# Reshaping a minibinder for the mouse NLRP1b CARD

The surface covered by this 94-residue minibinder is a stretch of helix and its neighbouring loops, where nonpolar side chains lie among charged groups and exposed backbone. It belongs to the CARD domain of mouse NACHT, LRR and PYD domains-containing protein 1b, allele 1.

Target sequence: HFMDQHREQLVARVTSVDPLLDKLHGLVLNEESYEAVRAENTNQDKMRKLFNLSRSWSRACKDLFYQALKETHPHLVMDLLEKS

Starting binder: SLSLKEKRKILIELLEKILKMNKKGASLKEVKKEILKFKSVFNSPNAIRRAELIFDKSYLKPEGVKEDLEDAKNAPEFQIQLMIAVLVVTAENL

Computed backbone of the complex, before any changes:
Amino acid sequence: HFMDQHREQLVARVTSVDPLLDKLHGLVLNEESYEAVRAENTNQDKMRKLFNLSRSWSRACKDLFYQALKETHPHLVMDLLEKS
Amino acid sequence: SLSLKEKRKILIELLEKILKMNKKGASLKEVKKEILKFKSVFNSPNAIRRAELIFDKSYLKPEGVKEDLEDAKNAPEFQIQLMIAVLVVTAENL
């Protein structure tokens, strides 16, 4: 999946993490997980926590993450697709 | 209202049925008809709304169905609901 291929780049370059989490809230992230990721102090640590949680996700959840990422960071997604 | 155990059973049975139909060369129209039998049994508006963002014919292909069947065995309730919803929405859009 796209998110697994680009883990390092996404950790380094995703800046609007809370908007991304809001799109995943209530579906991919239950309340406990949502709060746990939001509580991290940096964008990088939020993304690392999110990727740790993603180890248990079905492909439908990873597809929802990809759609949410396209909505919040469209230029980042386009750049990563062109360079891979 | 259906329990998580019942929802999981429904999803597994549906995925197994889709695999059998694919092996027998069933048309997408026949697969659609089978999936939509479960629409009235399953009601999760939130899961349906999210499935509309990601549905695709690939969710009905043997490779994806086999992956989903394995995932369904231990998936939490939200993922079960989403997986059923994606099948229903994909079928509606065939």

All structures and binding effects described here are computed, not measured. Each mutant is built on the baseline, the best design so far, and compared with it.

## Around the target's Ser58 and Leu64

The first mutant, Ile54Val/Asp68Gln/Gln79Glu/Met83Ile, outperforms the starting design in silico and becomes the baseline. The binder's Val54 keeps touching target Asp63 and Leu64 but leaves Ala60, while Glu79 and Ile83 preserve their predecessors' contacts with target Ser58. Target Arg59 loses its salt bridge to position 68 and gains a hydrogen bond from the binder's own Ser58. No replacement can be credited individually.

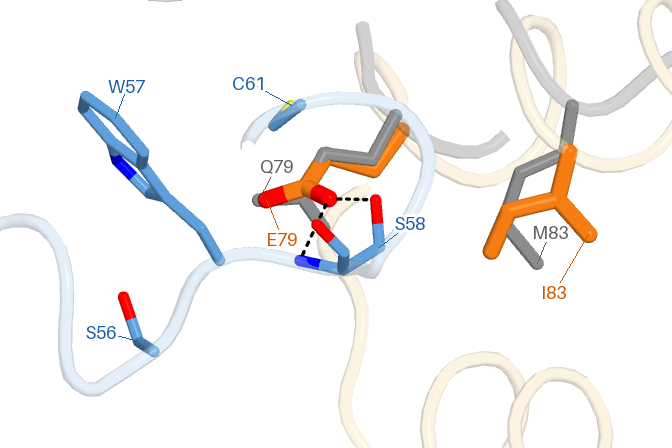
Gln79Glu/Met83Ile beside target Ser56, Trp57, Ser58 and Cys61, with old side chains gray, new ones orange and target residues blue. Throughout, dashed lines are the polar contacts of just the one model drawn; the text counts only contacts that most of the models share.

With Phe78Asn/Leu82Phe, both in binder helix 5, predicted affinity rises slightly, and the pair is carried forward. Position 78 trades packing against target Leu27 and Val28 for hydrogen bonds to their backbone. Phe82 retains the leucine's contacts with target Ala60 and Leu64 and adds Leu27 and Cys61, suggesting that a ring covers this nonpolar patch more fully.

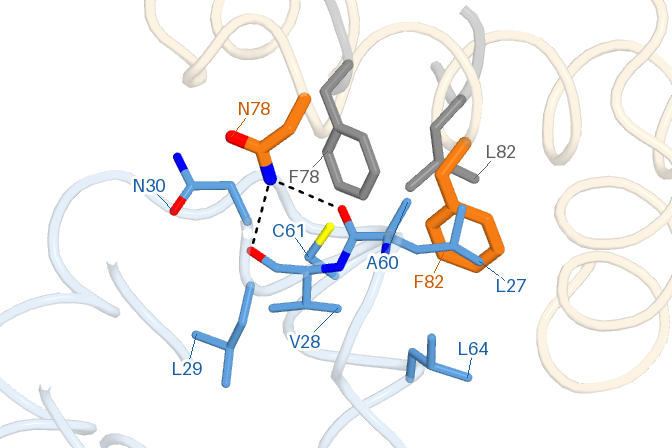
Phe78Asn/Leu82Phe with target Leu27, Val28, Ala60, Cys61 and Leu64.

Ala47Trp/Val54Tyr/Glu79Met/Phe82Trp underperforms by a wide margin in silico, so the baseline stays. The mutant cannot be placed reliably on the target, leaving its contacts unknown. Larger aromatic side chains may crowd target Leu27 and Leu64, and methionine cannot reproduce the hydrogen bonds from the binder's Glu79 to target Ser58.

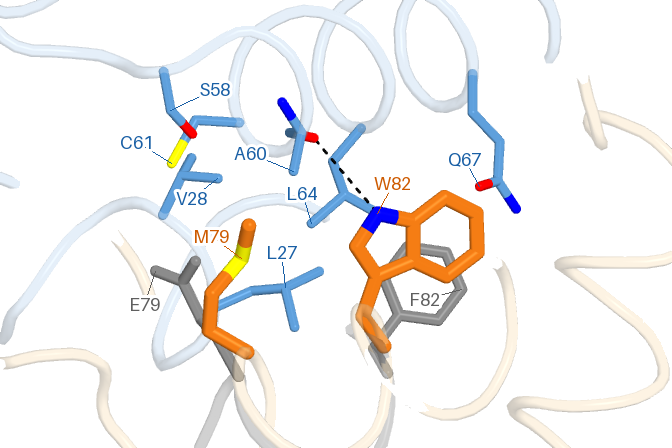
Glu79Met/Phe82Trp near target Leu27, Ser58, Cys61 and Leu64, with the old binder laid onto the new pose.

## The binder loop facing target Arg59

The predicted effect of Ser58Asp/Tyr59Glu is strongly negative, and neither replacement is kept. In the baseline, binder Ser58 hydrogen-bonds to target Arg59, while binder Tyr59 rests against target Arg59 and Ala60 and hydrogen-bonds to Asp63. The mutant yields no trustworthy arrangement. Acids might seem suited to an arginine, but these remove the aromatic ring and may repel the target's nearby Asp63.

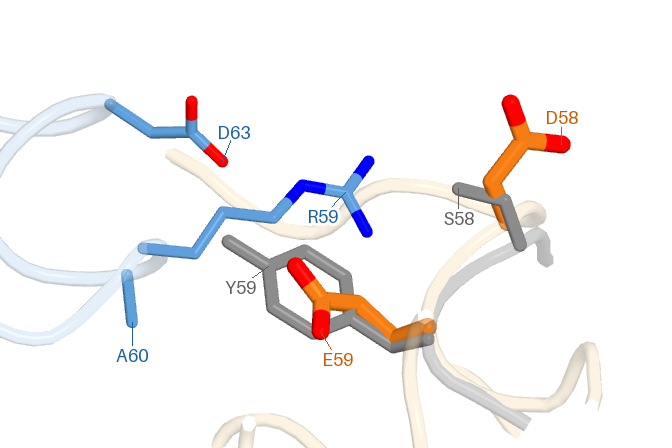
Ser58Asp/Tyr59Glu beside target Arg59, Ala60 and Asp63.

## Between target Leu27 and Leu64

Predicted affinity falls with the reversion Phe82Leu, so phenylalanine stays. Here leucine reaches the same target residues, Leu27, Ala60, Cys61 and Leu64, although the salt bridge from binder Glu67 to target Arg59 disappears. This single replacement isolates a preference for the ring, which probably fills the patch more snugly.

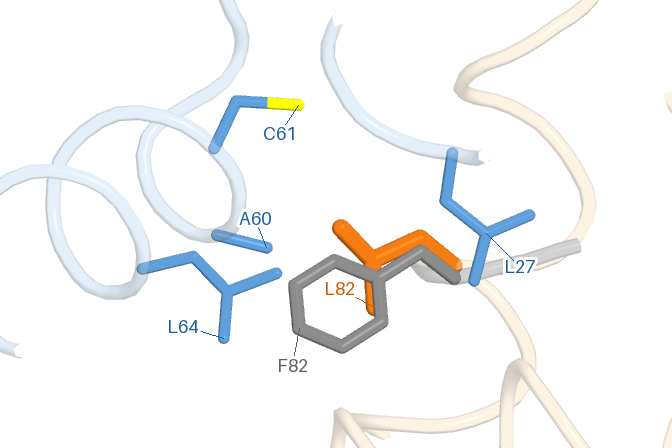
Phe82Leu among target Leu27, Ala60, Cys61 and Leu64.

Arg50Met/Asn74Lys leaves predicted affinity essentially unchanged and is not adopted. In binder helix 3, Met50 lies against target Leu27 and Leu64 as arginine does, without the hydrogen bond to the backbone of target Lys23. Position 74 goes from grazing target Ser56 to having no lasting contact. The nonpolar stem of Arg50 may therefore matter more than its charged tip.

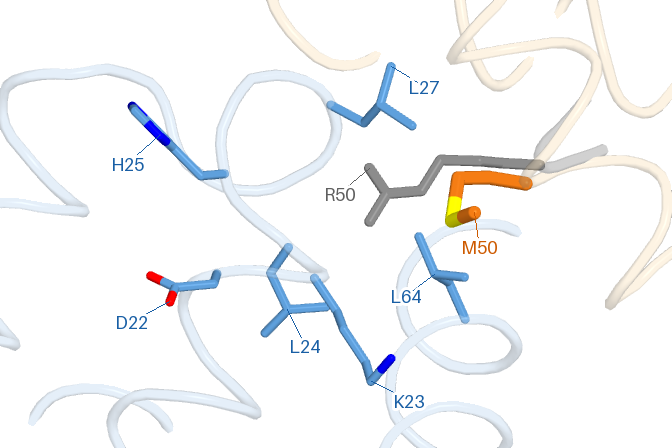
Arg50Met with target Lys23, Leu27 and Leu64.

## The flanks at target Ser56 and Gln67

For Pro76His/Glu79Val, predicted affinity falls steeply and the baseline stands. His76 loses the proline's contact with target Ser56. Val79 still touches target Cys61 but gives up Trp57 and the hydrogen bonds to the side chain and backbone of Ser58, which a nonpolar side chain cannot make. Either replacement could be responsible.

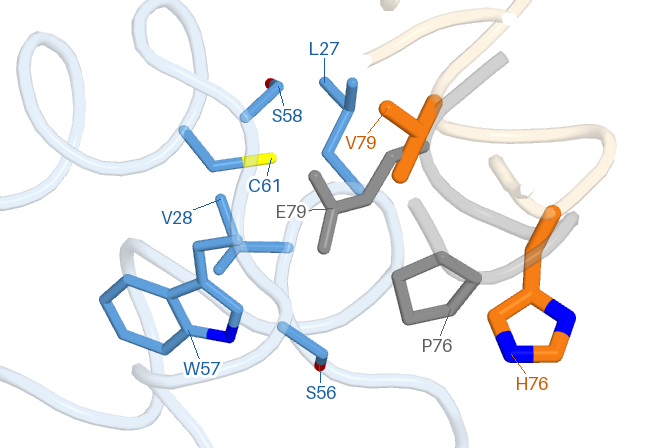
Pro76His/Glu79Val near target Ser56, Trp57, Ser58 and Cys61.

Val54Leu, in binder helix 3, has a large negative predicted effect and is dropped. Leucine keeps the contacts with target Asp63 and Leu64 and even reaches Gln67, but the binder's Asn78 and Phe82 both lose interactions with target Leu27. The longer side chain may nudge the binder out of its seat, so an added contact need not be a gain.

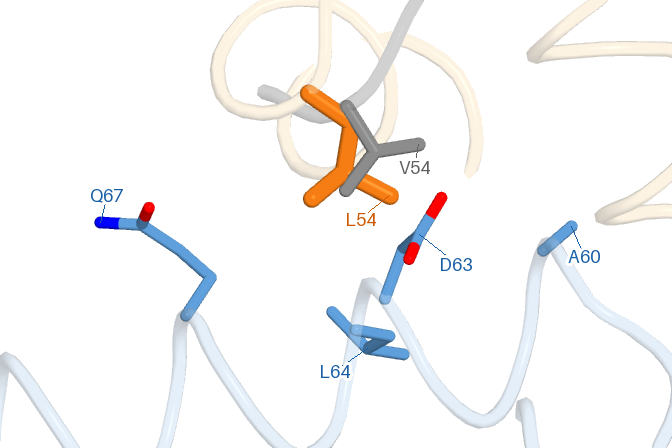
Val54Leu against target Ala60, Asp63, Leu64 and Gln67.

On its own, Pro76Asn greatly underperforms in silico, and proline is retained. This loop position no longer touches target Ser56, and farther away binder Val54 parts from target Leu64 and binder Tyr59 from target Ala60. Proline restricts the backbone, so it plausibly shapes the loop leading into helix 5. That would also fit the earlier mutant containing His76.

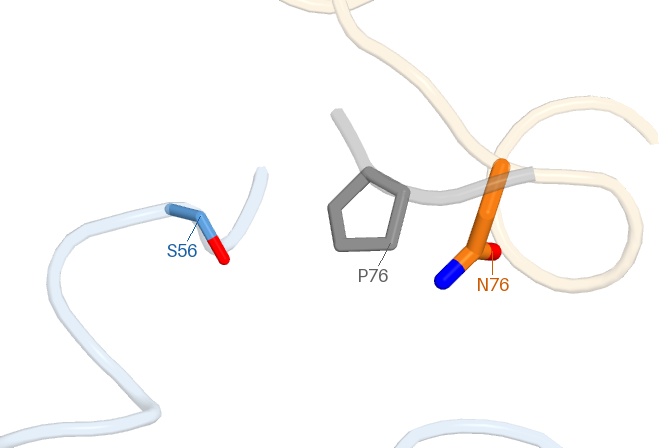
Pro76Asn beside target Ser56.

## Outside the contact surface

The predicted effect of Ser40Pro/Lys61Thr is positive, making this mutant the baseline. Position 40 lies in binder helix 2 and position 61 in a loop, and neither holds a contact with the target before or after. The contacts do not explain the gain.

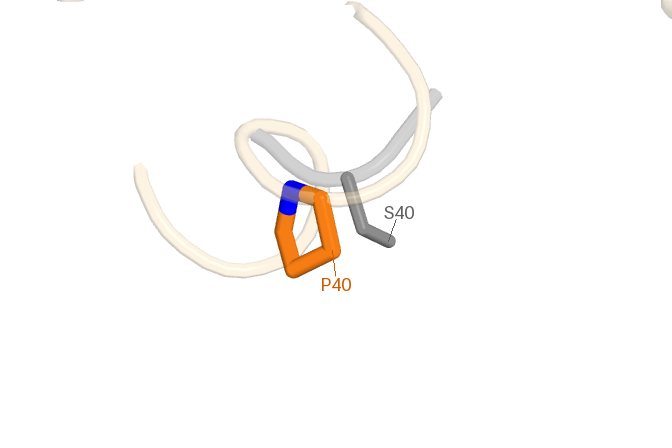
Ser40Pro, with no target residue near enough to be drawn.

## Binder helices 3 and 5

Arg50Glu/Phe82Arg underperforms severely in silico and is discarded. Glu50 still lies against target Leu27 and Leu64 but loses the hydrogen bond to the Lys23 backbone. Arg82 bonds to the backbone of target Leu27 and keeps Ala60 and Cys61, yet abandons Leu64. Placing a charge on this nonpolar patch is probably costly, and both replacements do so.

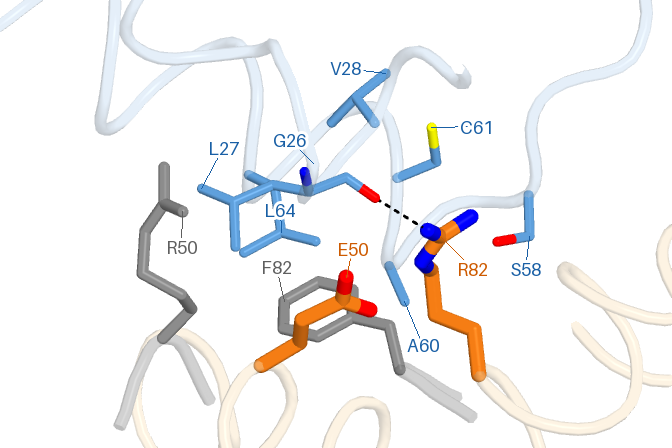
Arg50Glu/Phe82Arg with target Leu27, Ala60, Cys61 and Leu64.

With Asn46Tyr/Arg50Gln/Asp71Thr/Glu79Tyr, predicted affinity falls sharply, leaving the baseline in place. No dependable model of the complex emerges. In the baseline, binder Asp71 hydrogen-bonds to the backbone of target Arg59, and Glu79 to target Ser58. Acids suit the exposed backbone amides at the start of a helix, so removing both may contribute.

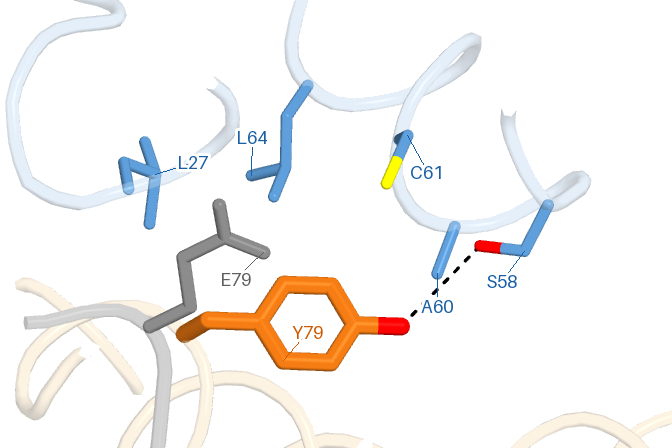
Glu79Tyr near target Ser58, Ala60 and Cys61, with the old binder laid onto the new pose.

Lys57Pro/Asn78Glu performs on a par with the baseline in silico and is not carried forward. Loop position 57 has no persistent target contact either way, while Glu78 loses the asparagine's hydrogen bonds to the backbone of target Leu27 and Val28. The binder shifts, and its Leu53 settles against target Leu27 and Leu64, perhaps compensating.

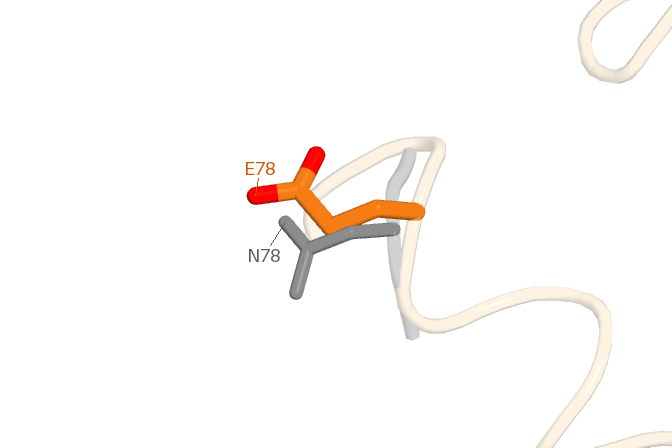
Asn78Glu, with the old binder laid onto the new pose and no target residue close enough to draw.

Arg50Glu/Leu53Lys/Asp56Glu/Glu79Leu has a strongly negative predicted effect and is set aside. Its placement on the target is too uncertain to read contacts from. Leu79 cannot supply the baseline's hydrogen bonds to target Ser58, nor Glu50 the bond to the target's Lys23 backbone, and Lys53 puts a charge where leucine touches target Gln67. Asp56 only brushes target Arg59 in the baseline, and the individual effects cannot be separated.

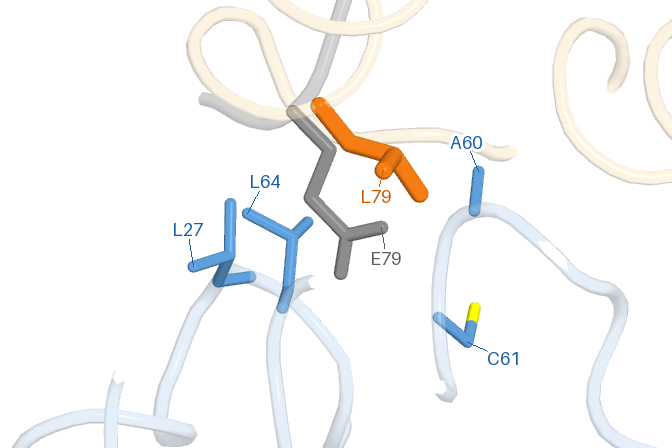
Glu79Leu with target Leu27, Ala60, Cys61 and Leu64, the old binder laid onto the new pose.

Predicted affinity rises with Ile84Gly, which joins the baseline. Neither residue at this helix 5 position makes a sustained target contact. Elsewhere, binder Leu53 meets target Leu27 and Leu64, and Arg50 moves its backbone hydrogen bond from target Lys23 to Leu27, while Pro76 leaves target Ser56. Removing the side chain may let the helices settle differently, but any benefit appears indirect.

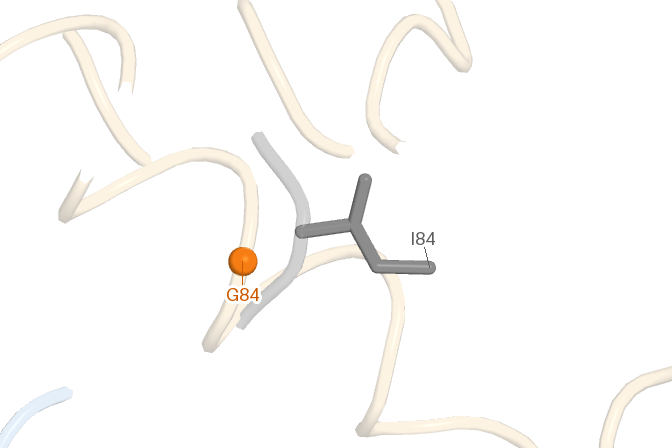
Ile84Gly, with no target residue within drawing distance.

## The whole interface

The best design overall is Ser40Pro/Ile54Val/Lys61Thr/Asp68Gln/Phe78Asn/Gln79Glu/Leu82Phe/Met83Ile/Ile84Gly. It far outperforms the start in silico, and its interface is modelled with moderate confidence.

Final binder: SLSLKEKRKILIELLEKILKMNKKGASLKEVKKEILKFKPVFNSPNAIRRAELVFDKSYLTPEGVKEQLEDAKNAPENEIQFIGAVLVVTAENL

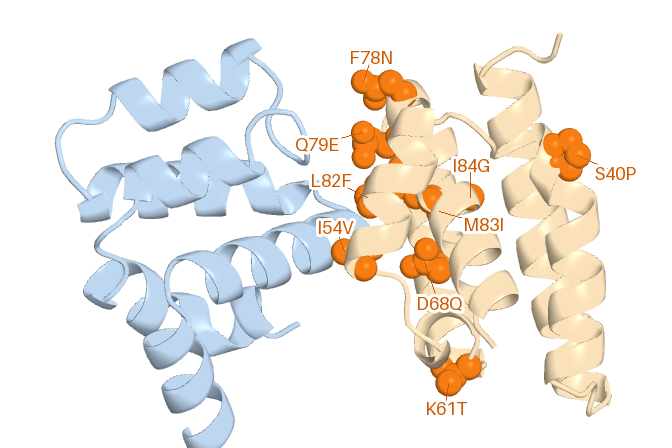
The final complex, with the target pale blue, the binder pale orange and side chains that differ from the start as orange spheres.

The predictions favor nonpolar cover for target Leu27, Ala60, Cys61 and Leu64, provided by the binder's Phe82, Leu53, a compact Val54 and the long stem of Arg50. Around target Arg59 they favor polar partners: binder Ser58, the acids Glu67 and Asp71, and Tyr59, which also hydrogen-bonds to target Asp63.

They also favor keeping the binder's Pro76 and Glu79, although neither is among the final model's steady contacts. Every mutant that removes either does much worse in silico, with the caveat that Glu79 is never replaced alone.

The changes to avoid, according to these models, are a longer side chain at binder position 54, leucine at 82 and, on evidence from combined replacements, tryptophan or arginine at 82 and paired acids at 58 and 59. Positions away from the target deserve attention too, since they can raise predicted affinity without making contacts of their own.